## Starting design

The target is a Regulator of ribonuclease activity B domain-containing protein from Pseudomonadota, possibly one domain of it.

Target sequence: MIKNFPNDDDGDVLKGLQEKGVDLNQPRKIEYYCYAENESVAFKIAAKIEDLGYQCDVFHDENASSIDKVYSVYCAQIMVPAYDDIIRTQSELNSALSNFNTKCDGWGTLVE

Starting nanobody: EVQLVESGGGLVQAGGSLRLSCVASGIFYFNPPMAWYRQPPGNERDWVATIRSRRTFYADSVKGRFTVSRDNAKNTLYLQMNSLEPEDTATYYCWDERLRIWGQGTLVTVSS

Predicted complex (target, then binder):
Amino acid sequence: MIKNFPNDDDGDVLKGLQEKGVDLNQPRKIEYYCYAENESVAFKIAAKIEDLGYQCDVFHDENASSIDKVYSVYCAQIMVPAYDDIIRTQSELNSALSNFNTKCDGWGTLVE
Amino acid sequence: EVQLVESGGGLVQAGGSLRLSCVASGIFYFNPPMAWYRQPPGNERDWVATIRSRRTFYADSVKGRFTVSRDNAKNTLYLQMNSLEPEDTATYYCWDERLRIWGQGTLVTVSS
């Protein structure tokens, strides 16, 4: 079944997944990305979001330059990737992140 | 089994333009944070540009001249390089942060 998506960044990702043959009616591991200025903040974010039931991972890309050197926080859950639920999830994460000077800055999923 | 393959490199005169491509094949993350790096002859790999979902970041030396973009439907990351200078001579690599893999590199030579 082909779905229509809004013409925005989240809709574009969903359209791309559909074009690759992903069944958007099935649950998948969806990862949400946010970024922190240092290790302490990254781990506090991870702990906060894990309390919401996510599996979080922290990564420091040592190959990035010093001016763009940041910590990545990947927060994943199993969900059906419906557009409205993707938007709602990002809003919920942003509320949880409100005290950390960061917000959800993208999401994705593994495609085989 | 997962590969990133860069292309579009070559010899170009100063002031010219090139567009590099990085195509992902095999298993891939959809919409991952990705970057371009370059390695000038005899030097270490330097960060060039990063794309994170909706946001792009550039090293000061390329800001205003280079543009990173992507096409998720084609699993392709691009680097549009304008106003090339001899100092831009390097092997250019794409980097997929989520999979933590490098491409094989494409050589750009800028002659004066």
């Amino acid at each position: 079944m082909i779905k229509n998506f809004p013409n925005d960044d989240d809709g574009d990702v969903l359209k791309g997944l559909q074009e690759k043959g992903v069944d958007l009616n099935q649950p998948r591991k969806i990862e949400y990305y946010c970024y922190a200025e240092n290790e302490s903040v990254a781990f506090k974010i991870a702990a906060k979001i894990e309390d919401l039931g996510y599996q979080c991972d922290v990564f420091h890309d040592e190959n990035a330059s010093s001016i763009d050197k940041v910590y990545s926080v990947y927060c994943a859950q199993i969900m059906v990737p419906a557009y409205d639920d993707i938007i709602r999830t990002q809003s919920e994460l942003n509320s949880a992140l409100s005290n950390f000077n960061t917000k959800c800055d993208g999401w994705g999923t593994l495609v085989e | 089994e997962v590969q990133l393959v860069e292309s579009g490199g070559g010899l170009v005169q100063a002031g010219g333009s090139l567009r590099l491509s990085c195509v992902a094949s095999g298993i891939f993350y959809f919409n991952p944070p990705m970057a371009w790096y370059r390695q000038p002859p005899g030097n270490e790999r330097d960060w060039v540009a990063t794309i994170r979902s909706r946001r792009t970041f550039y090293a000061d030396s390329v800001k205003g001249r280079f543009t990173v973009s992507r096409d998720n439907a084609k699993n392709t990351l691009y680097l549009q390089m304008n106003s090339l200078e001899p100092e831009d001579t390097a092997t250019y690599y794409c980097w997929d942060e989520r999979l933590r893999i490098w491409g094989q590199g494409t050589l750009v030579t800028v002659s004066s």

Residues are numbered sequentially along each chain, not by an antibody scheme. All structures and binding changes here come from computation, not experiment.

The binder's CDR1 runs along the target's last strand, hydrogen-bonding to the backbone at W107, T109 and V111. CDR2 arginines pair with target D9, D10 and D105, CDR3 meets target E31, F59 and Y74, and the framework touches the loop spanning target N63 to I67. Each mutant is compared with the parent sequence, the best design so far.

## Mutant 1: F30P and F57H

Binder F30 packs against target V13, G16 and L17 and makes a backbone hydrogen bond with T109; binder F57 grazes target D68. The pair is predicted to impair binding. P30 retains only V13, and H57 has no steady contact. Proline lacks an amide hydrogen, which may disrupt strand pairing, though neither mutation is isolated.

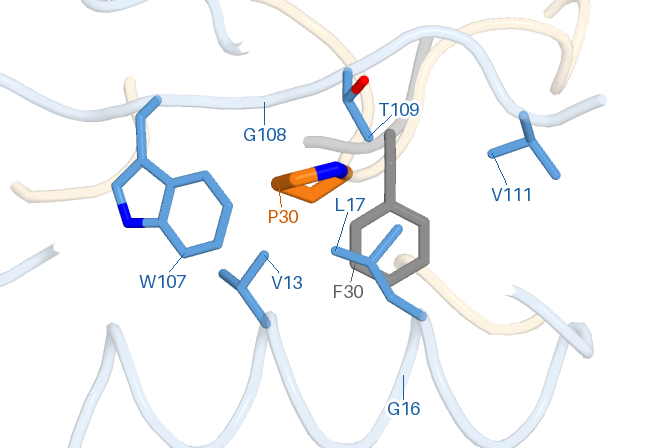
F30P near target V13, L17 and T109, with the old side chain gray, the new one orange and target residues blue. In every panel, a dashed line is a polar contact in that particular model; a bond that most other predictions lack is treated as absent in the text.

## Mutant 2: Y29I and R98Y

Binder Y29 hydrogen-bonds to target E31 and lies over G108 to L110, while binder R98 forms a salt bridge with the same glutamate and touches Y74. This mutant ranks worse. I29 loses steady contact, and Y98 reaches E31 and Y74 without a charge. Either the lost packing or the lost salt bridge could be responsible.

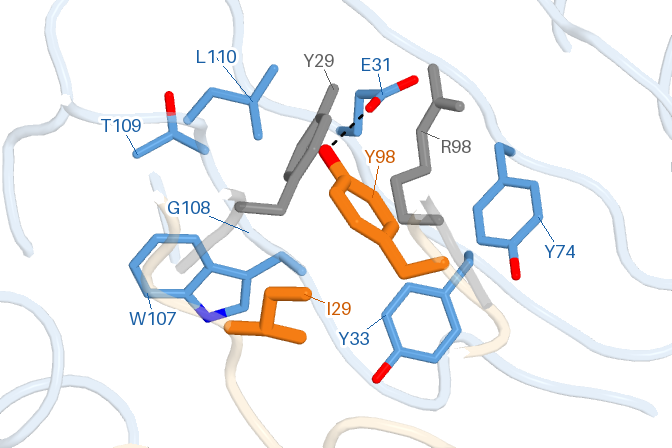
R98Y and Y29I near target E31, Y74 and L110.

## Mutant 3: S53H and E97I

Binder S53 brushes target D105 and G106. Binder E97 rests on target F59 and hydrogen-bonds to S72 and Y74, close to the like-charged D61. Together the mutations are predicted to be deleterious. H53 adds little, and I97 hardly reaches F59. The glutamate's hydrogen bonds probably outweigh any repulsion.

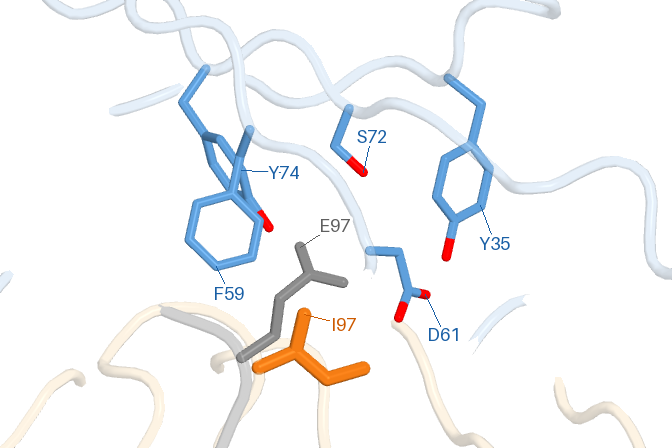
E97I near target F59, D61, S72 and Y74.

## Mutant 4: Y29F

This mutation removes the hydroxyl from binder Y29, which hydrogen-bonds to target E31 and covers G108 to L110. It is predicted to improve binding. F29 keeps the packing and adds target Y33, perhaps because the ring settles more freely without the hydrogen bond. Y29F joins the parent sequence.

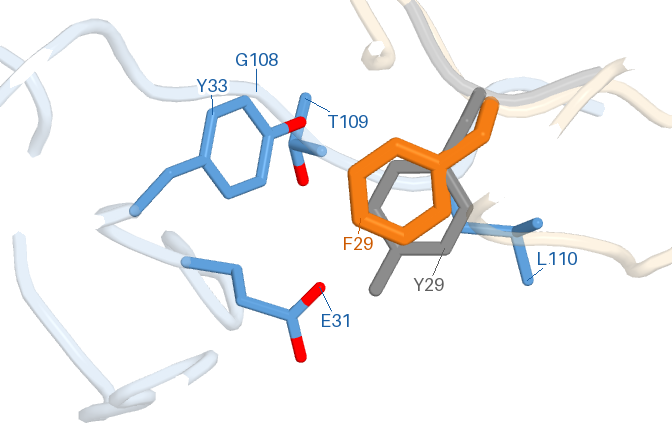
Y29F near target E31, Y33 and L110.

## Mutant 5: F29Y and F57Y

Binder F29 touches target E31, Y33 and G108 to L110, and binder F57 now leans on target I67. Adding a hydroxyl to each is predicted to be neutral. Y29 keeps only L110, Y57 stays on I67, and binder N75 gains a hydrogen bond to target K20. The contacts do not explain why reversing Y29F has no apparent cost here.

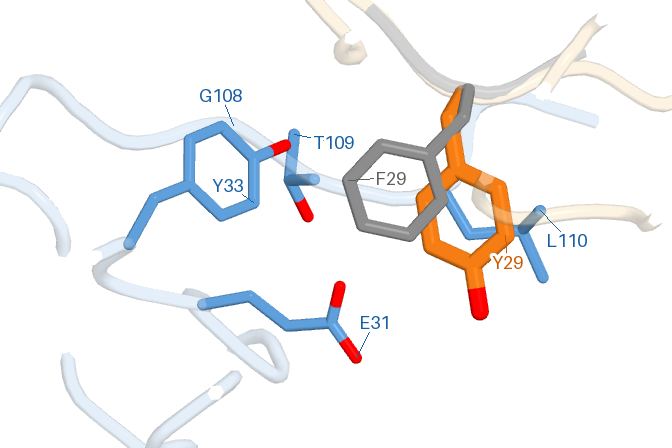
F29Y near target E31, Y33 and L110.

## Mutant 6: F30W

Binder F30 sits among target V13, G16, L17, K20 and V111, its backbone paired with T109. Tryptophan is predicted to diminish binding sharply. W30 touches only V13, and the backbone bonds to target T109 and W107 both disappear. The larger ring probably cannot fit between helix and strand.

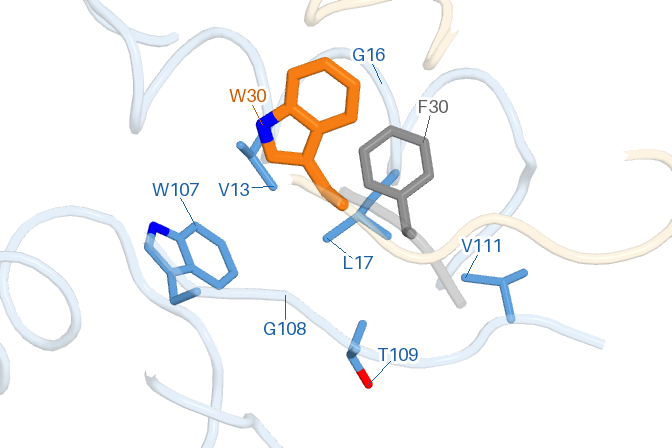
F30W near target V13, L17, T109 and V111.

## Mutant 7: R100Y

Binder R100, in CDR3, lies against target F59. The tyrosine mutant ranks worse. Y100 finds no steady partner, suggesting that arginine's long, flexible side chain reaches the target ring more easily.

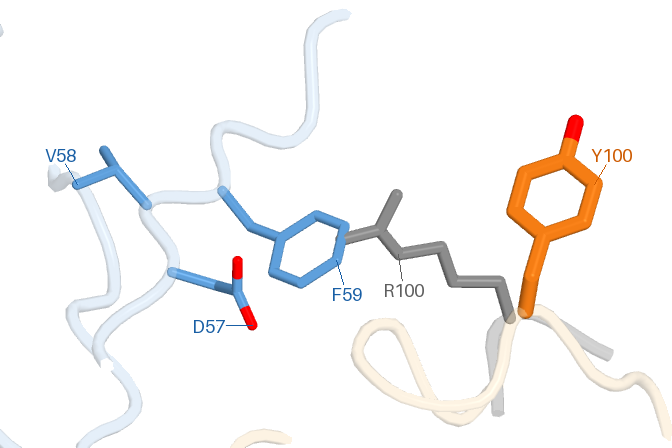
R100Y near target D57, V58 and F59.

## Mutant 8: I27K and F29T

Binder I27 contacts target L110 and E112, and binder F29 spans target E31, Y33 and the last strand. Predicted binding is essentially unchanged. K27 keeps both contacts and adds a salt bridge with E112, while T29 only skims the surface. A gain may offset a loss, or neither may matter much.

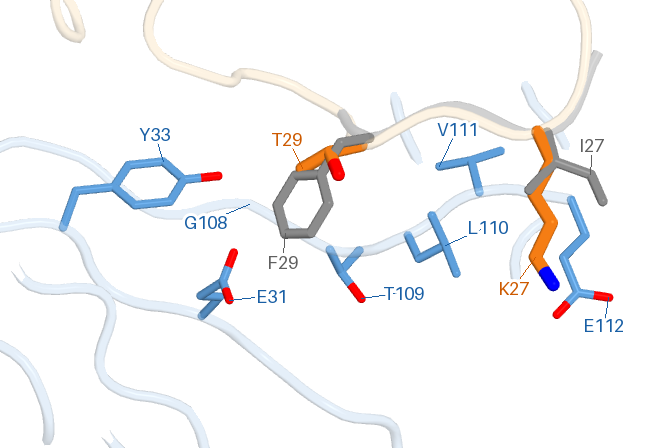
F29T and I27K near target Y33, L110 and E112.

## Mutant 9: P33Y

Binder P33 rests against target Y33. Replacing it with tyrosine is predicted to impair binding. The new ring reaches target Y35 and D61, but the pose shifts and binder F28 loses its backbone bond with target V111. The added bulk may lever CDR1 away from the strand's end.

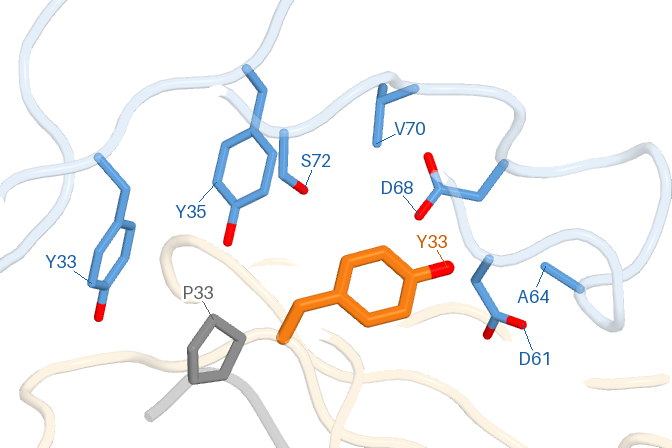
P33Y near target Y33, Y35 and D61.

## Mutant 10: R54N

Binder R54, in CDR2, forms a salt bridge with target D9. Asparagine here is predicted to be deleterious. N54 still touches D9 and hydrogen-bonds to it, but a neutral amide likely suits this acidic patch less well than a positive charge.

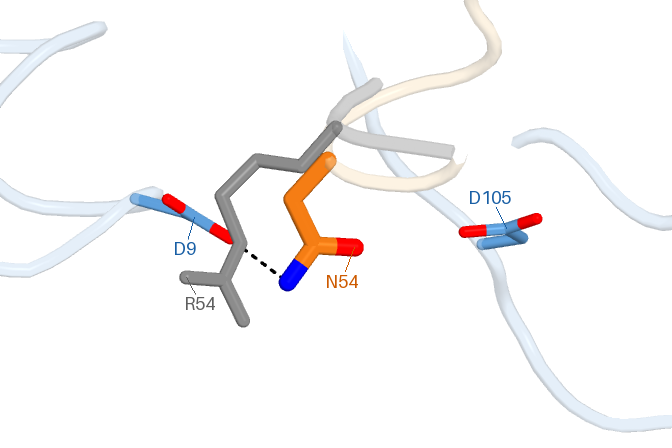
R54N near target D9 and D105.

## Mutant 11: F28I and F30V

Binder F28 packs and pairs its backbone with target V111. Binder F30 occupies the site by target V13 and L17, pairing with T109. The double mutation is predicted to boost binding.

The pose shifts, and CDR1 slides two residues along the strand. I28 takes over V13, L17 and the T109 bond, while V30 packs on target D9, V13, G106 and W107. Binder G26 and V30 now pair with the backbone of target V111 and W107, respectively. Beta-branched residues favor extended strands, which may support this register, though neither mutation is tested alone. Both enter the parent sequence.

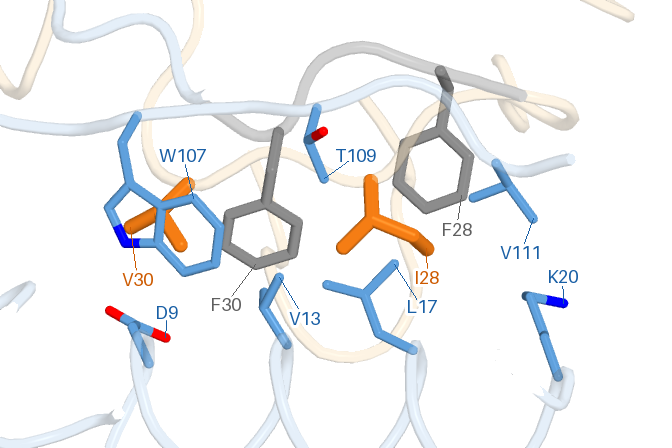
F30V and F28I near target V13, L17, W107 and T109, with the old binder laid onto the new pose.

## Mutant 12: F29I and V30R

Binder F29 now touches only target Y33, and binder V30 nestles by target V13 and W107. This mutant ranks far worse. I29 keeps Y33, and R30 gains salt bridges with target D9, D10 and D105, but binder N72 loses D9. Confining a long, charged side chain may cost more than the bridges return, although F29I could contribute.

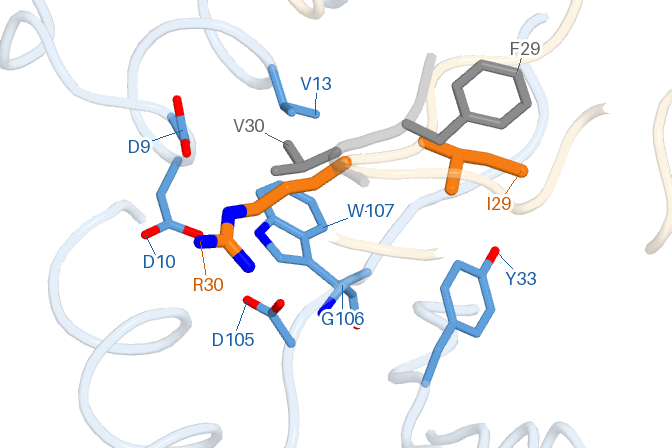
V30R and F29I near target D9, D10, Y33 and D105.

## Mutant 13: I28F and V30I

Binder I28 and V30 share target V13 and pair with T109 and W107, respectively. The mutations are predicted to be neutral. CDR1 returns to its earlier register, with F28 paired to target V111 and I30 to T109, packing on V13 and L17. Both registers seem workable, and each puts an isoleucine in that site.

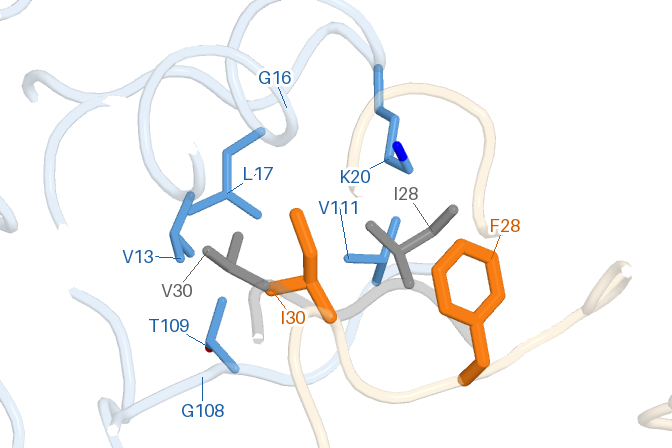
V30I and I28F near target V13, L17, T109 and V111, with the old binder laid onto the new pose.

## Mutant 14: F29Y and F57H

Binder F29 contacts target Y33, and binder F57 lies on target D68 and V70. The mutant ranks level with the parent sequence. Y29 makes only glancing contacts and H57 keeps just D68, suggesting some tolerance at both positions.

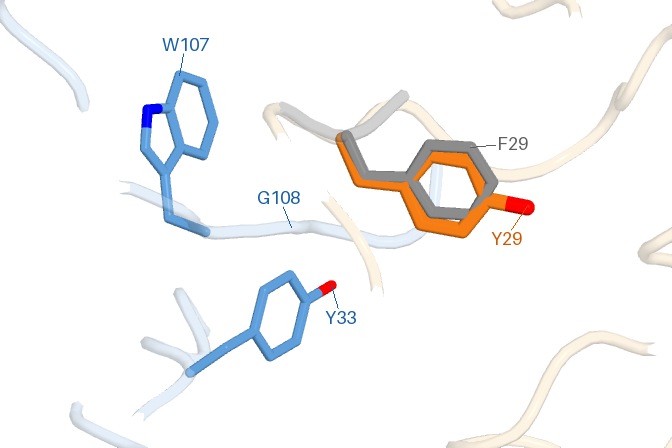
F29Y near target Y33, W107 and G108.

## Mutant 15: G26F and R52L

Binder G26 pairs with the backbone of target V111. Binder R52 packs on target Y35 and V70, with a salt bridge to D68 and a hydrogen bond to S72. The pair is predicted to impair binding severely. F26 keeps the backbone bond, whereas L52 retains the packing but neither polar interaction. That makes R52L the likelier cause, though it is not isolated.

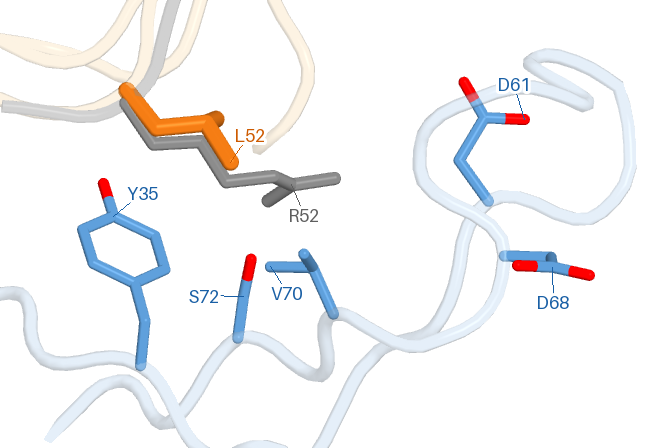
R52L near target Y35, D68, V70 and S72.

## Mutant 16: A59W

Binder A59, in CDR2, scarcely reaches target I67. Tryptophan leaves predicted binding about the same. W59 does pack on I67, but this loop contact may be too peripheral to matter.

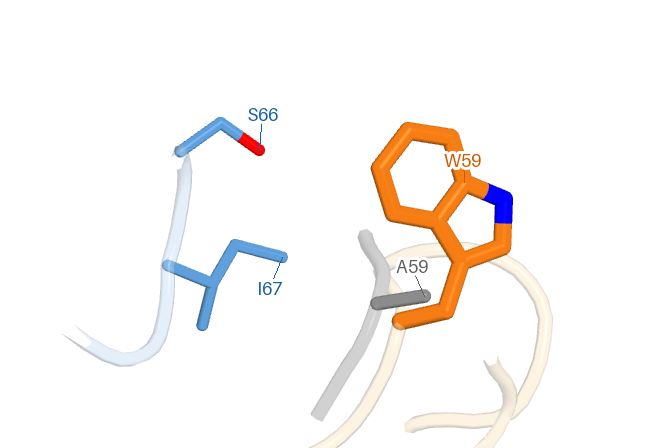
A59W near target S66 and I67.

## Mutant 17: V30P

Binder V30 touches target D9, V13 and G106 and pairs with the backbone of W107. Proline is predicted to be strongly deleterious. The pose shifts, P30 merely grazes target T109, and binder I28 leaves V13 and L17. As proposed for F30P, the missing amide hydrogen probably breaks the strand pairing.

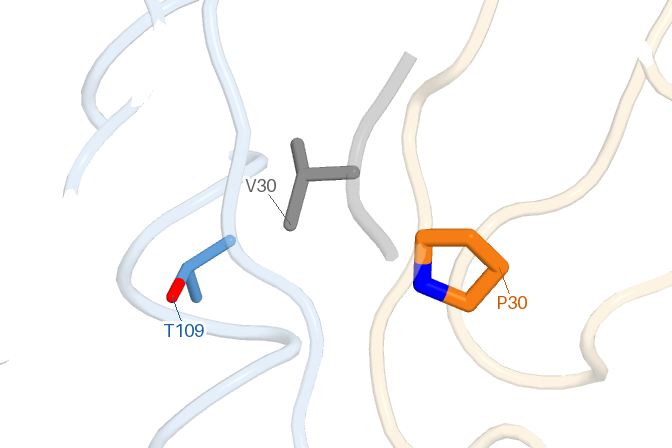
V30P near target T109, with the old binder laid onto the new pose.

## Mutant 18: F29Y and T50V

Binder F29 sits against target Y33, and binder T50 lightly touches target D68. The combination is predicted to be neutral. Y29 holds the same contact and V50 packs on D68, where a nonpolar group presumably gains little from a carboxylate.

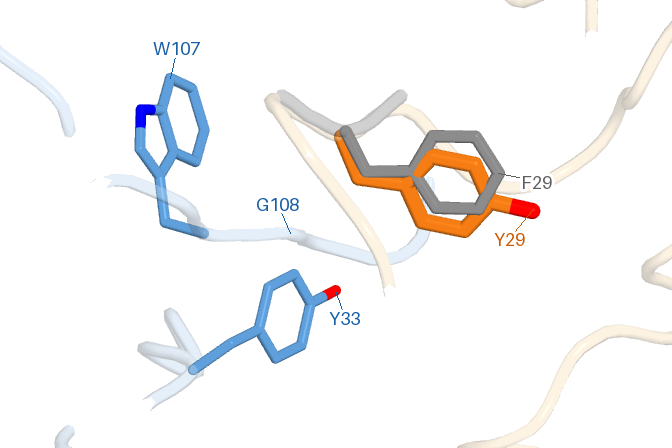
F29Y near target Y33, W107 and G108.

## Final design

The best design is mutant 11, carrying F28I, Y29F and F30V. It ranks far better than the start, and its interface is predicted with confidence.

Final sequence: EVQLVESGGGLVQAGGSLRLSCVASGIIFVNPPMAWYRQPPGNERDWVATIRSRRTFYADSVKGRFTVSRDNAKNTLYLQMNSLEPEDTATYYCWDERLRIWGQGTLVTVSS

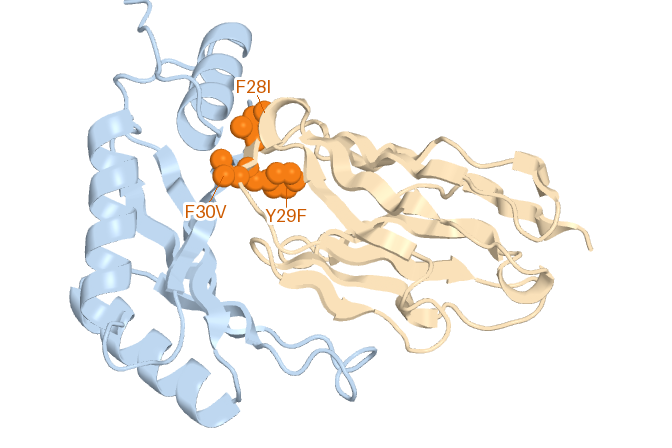
The final complex, with the target pale blue, the binder pale orange and side chains that differ from the start as orange spheres.

## What this target wants

The predictions favor a CDR1 that pairs with the target backbone at W107, T109 and V111 and places a moderately sized hydrophobic side chain against V13 and L17. Binder I28 and V30 provide this, with G26 completing the pairing. Position 29 is more forgiving: phenylalanine helps initially, but tyrosine appears comparable in later combinations.

Around this core, the predictions favor keeping binder P33 against target Y33 and R100 on F59, and a positive charge at binder 54 near D9 or D105. Evidence from paired mutations also supports binder R52 by target D68, R98 by E31, and E97 hydrogen-bonding to S72 and Y74.

They disfavor proline, tryptophan and probably arginine at binder position 30, tyrosine at 33, and trading the charged contacts for neutral ones. Extra packing from binder 50 or 59 brings no evident predicted gain.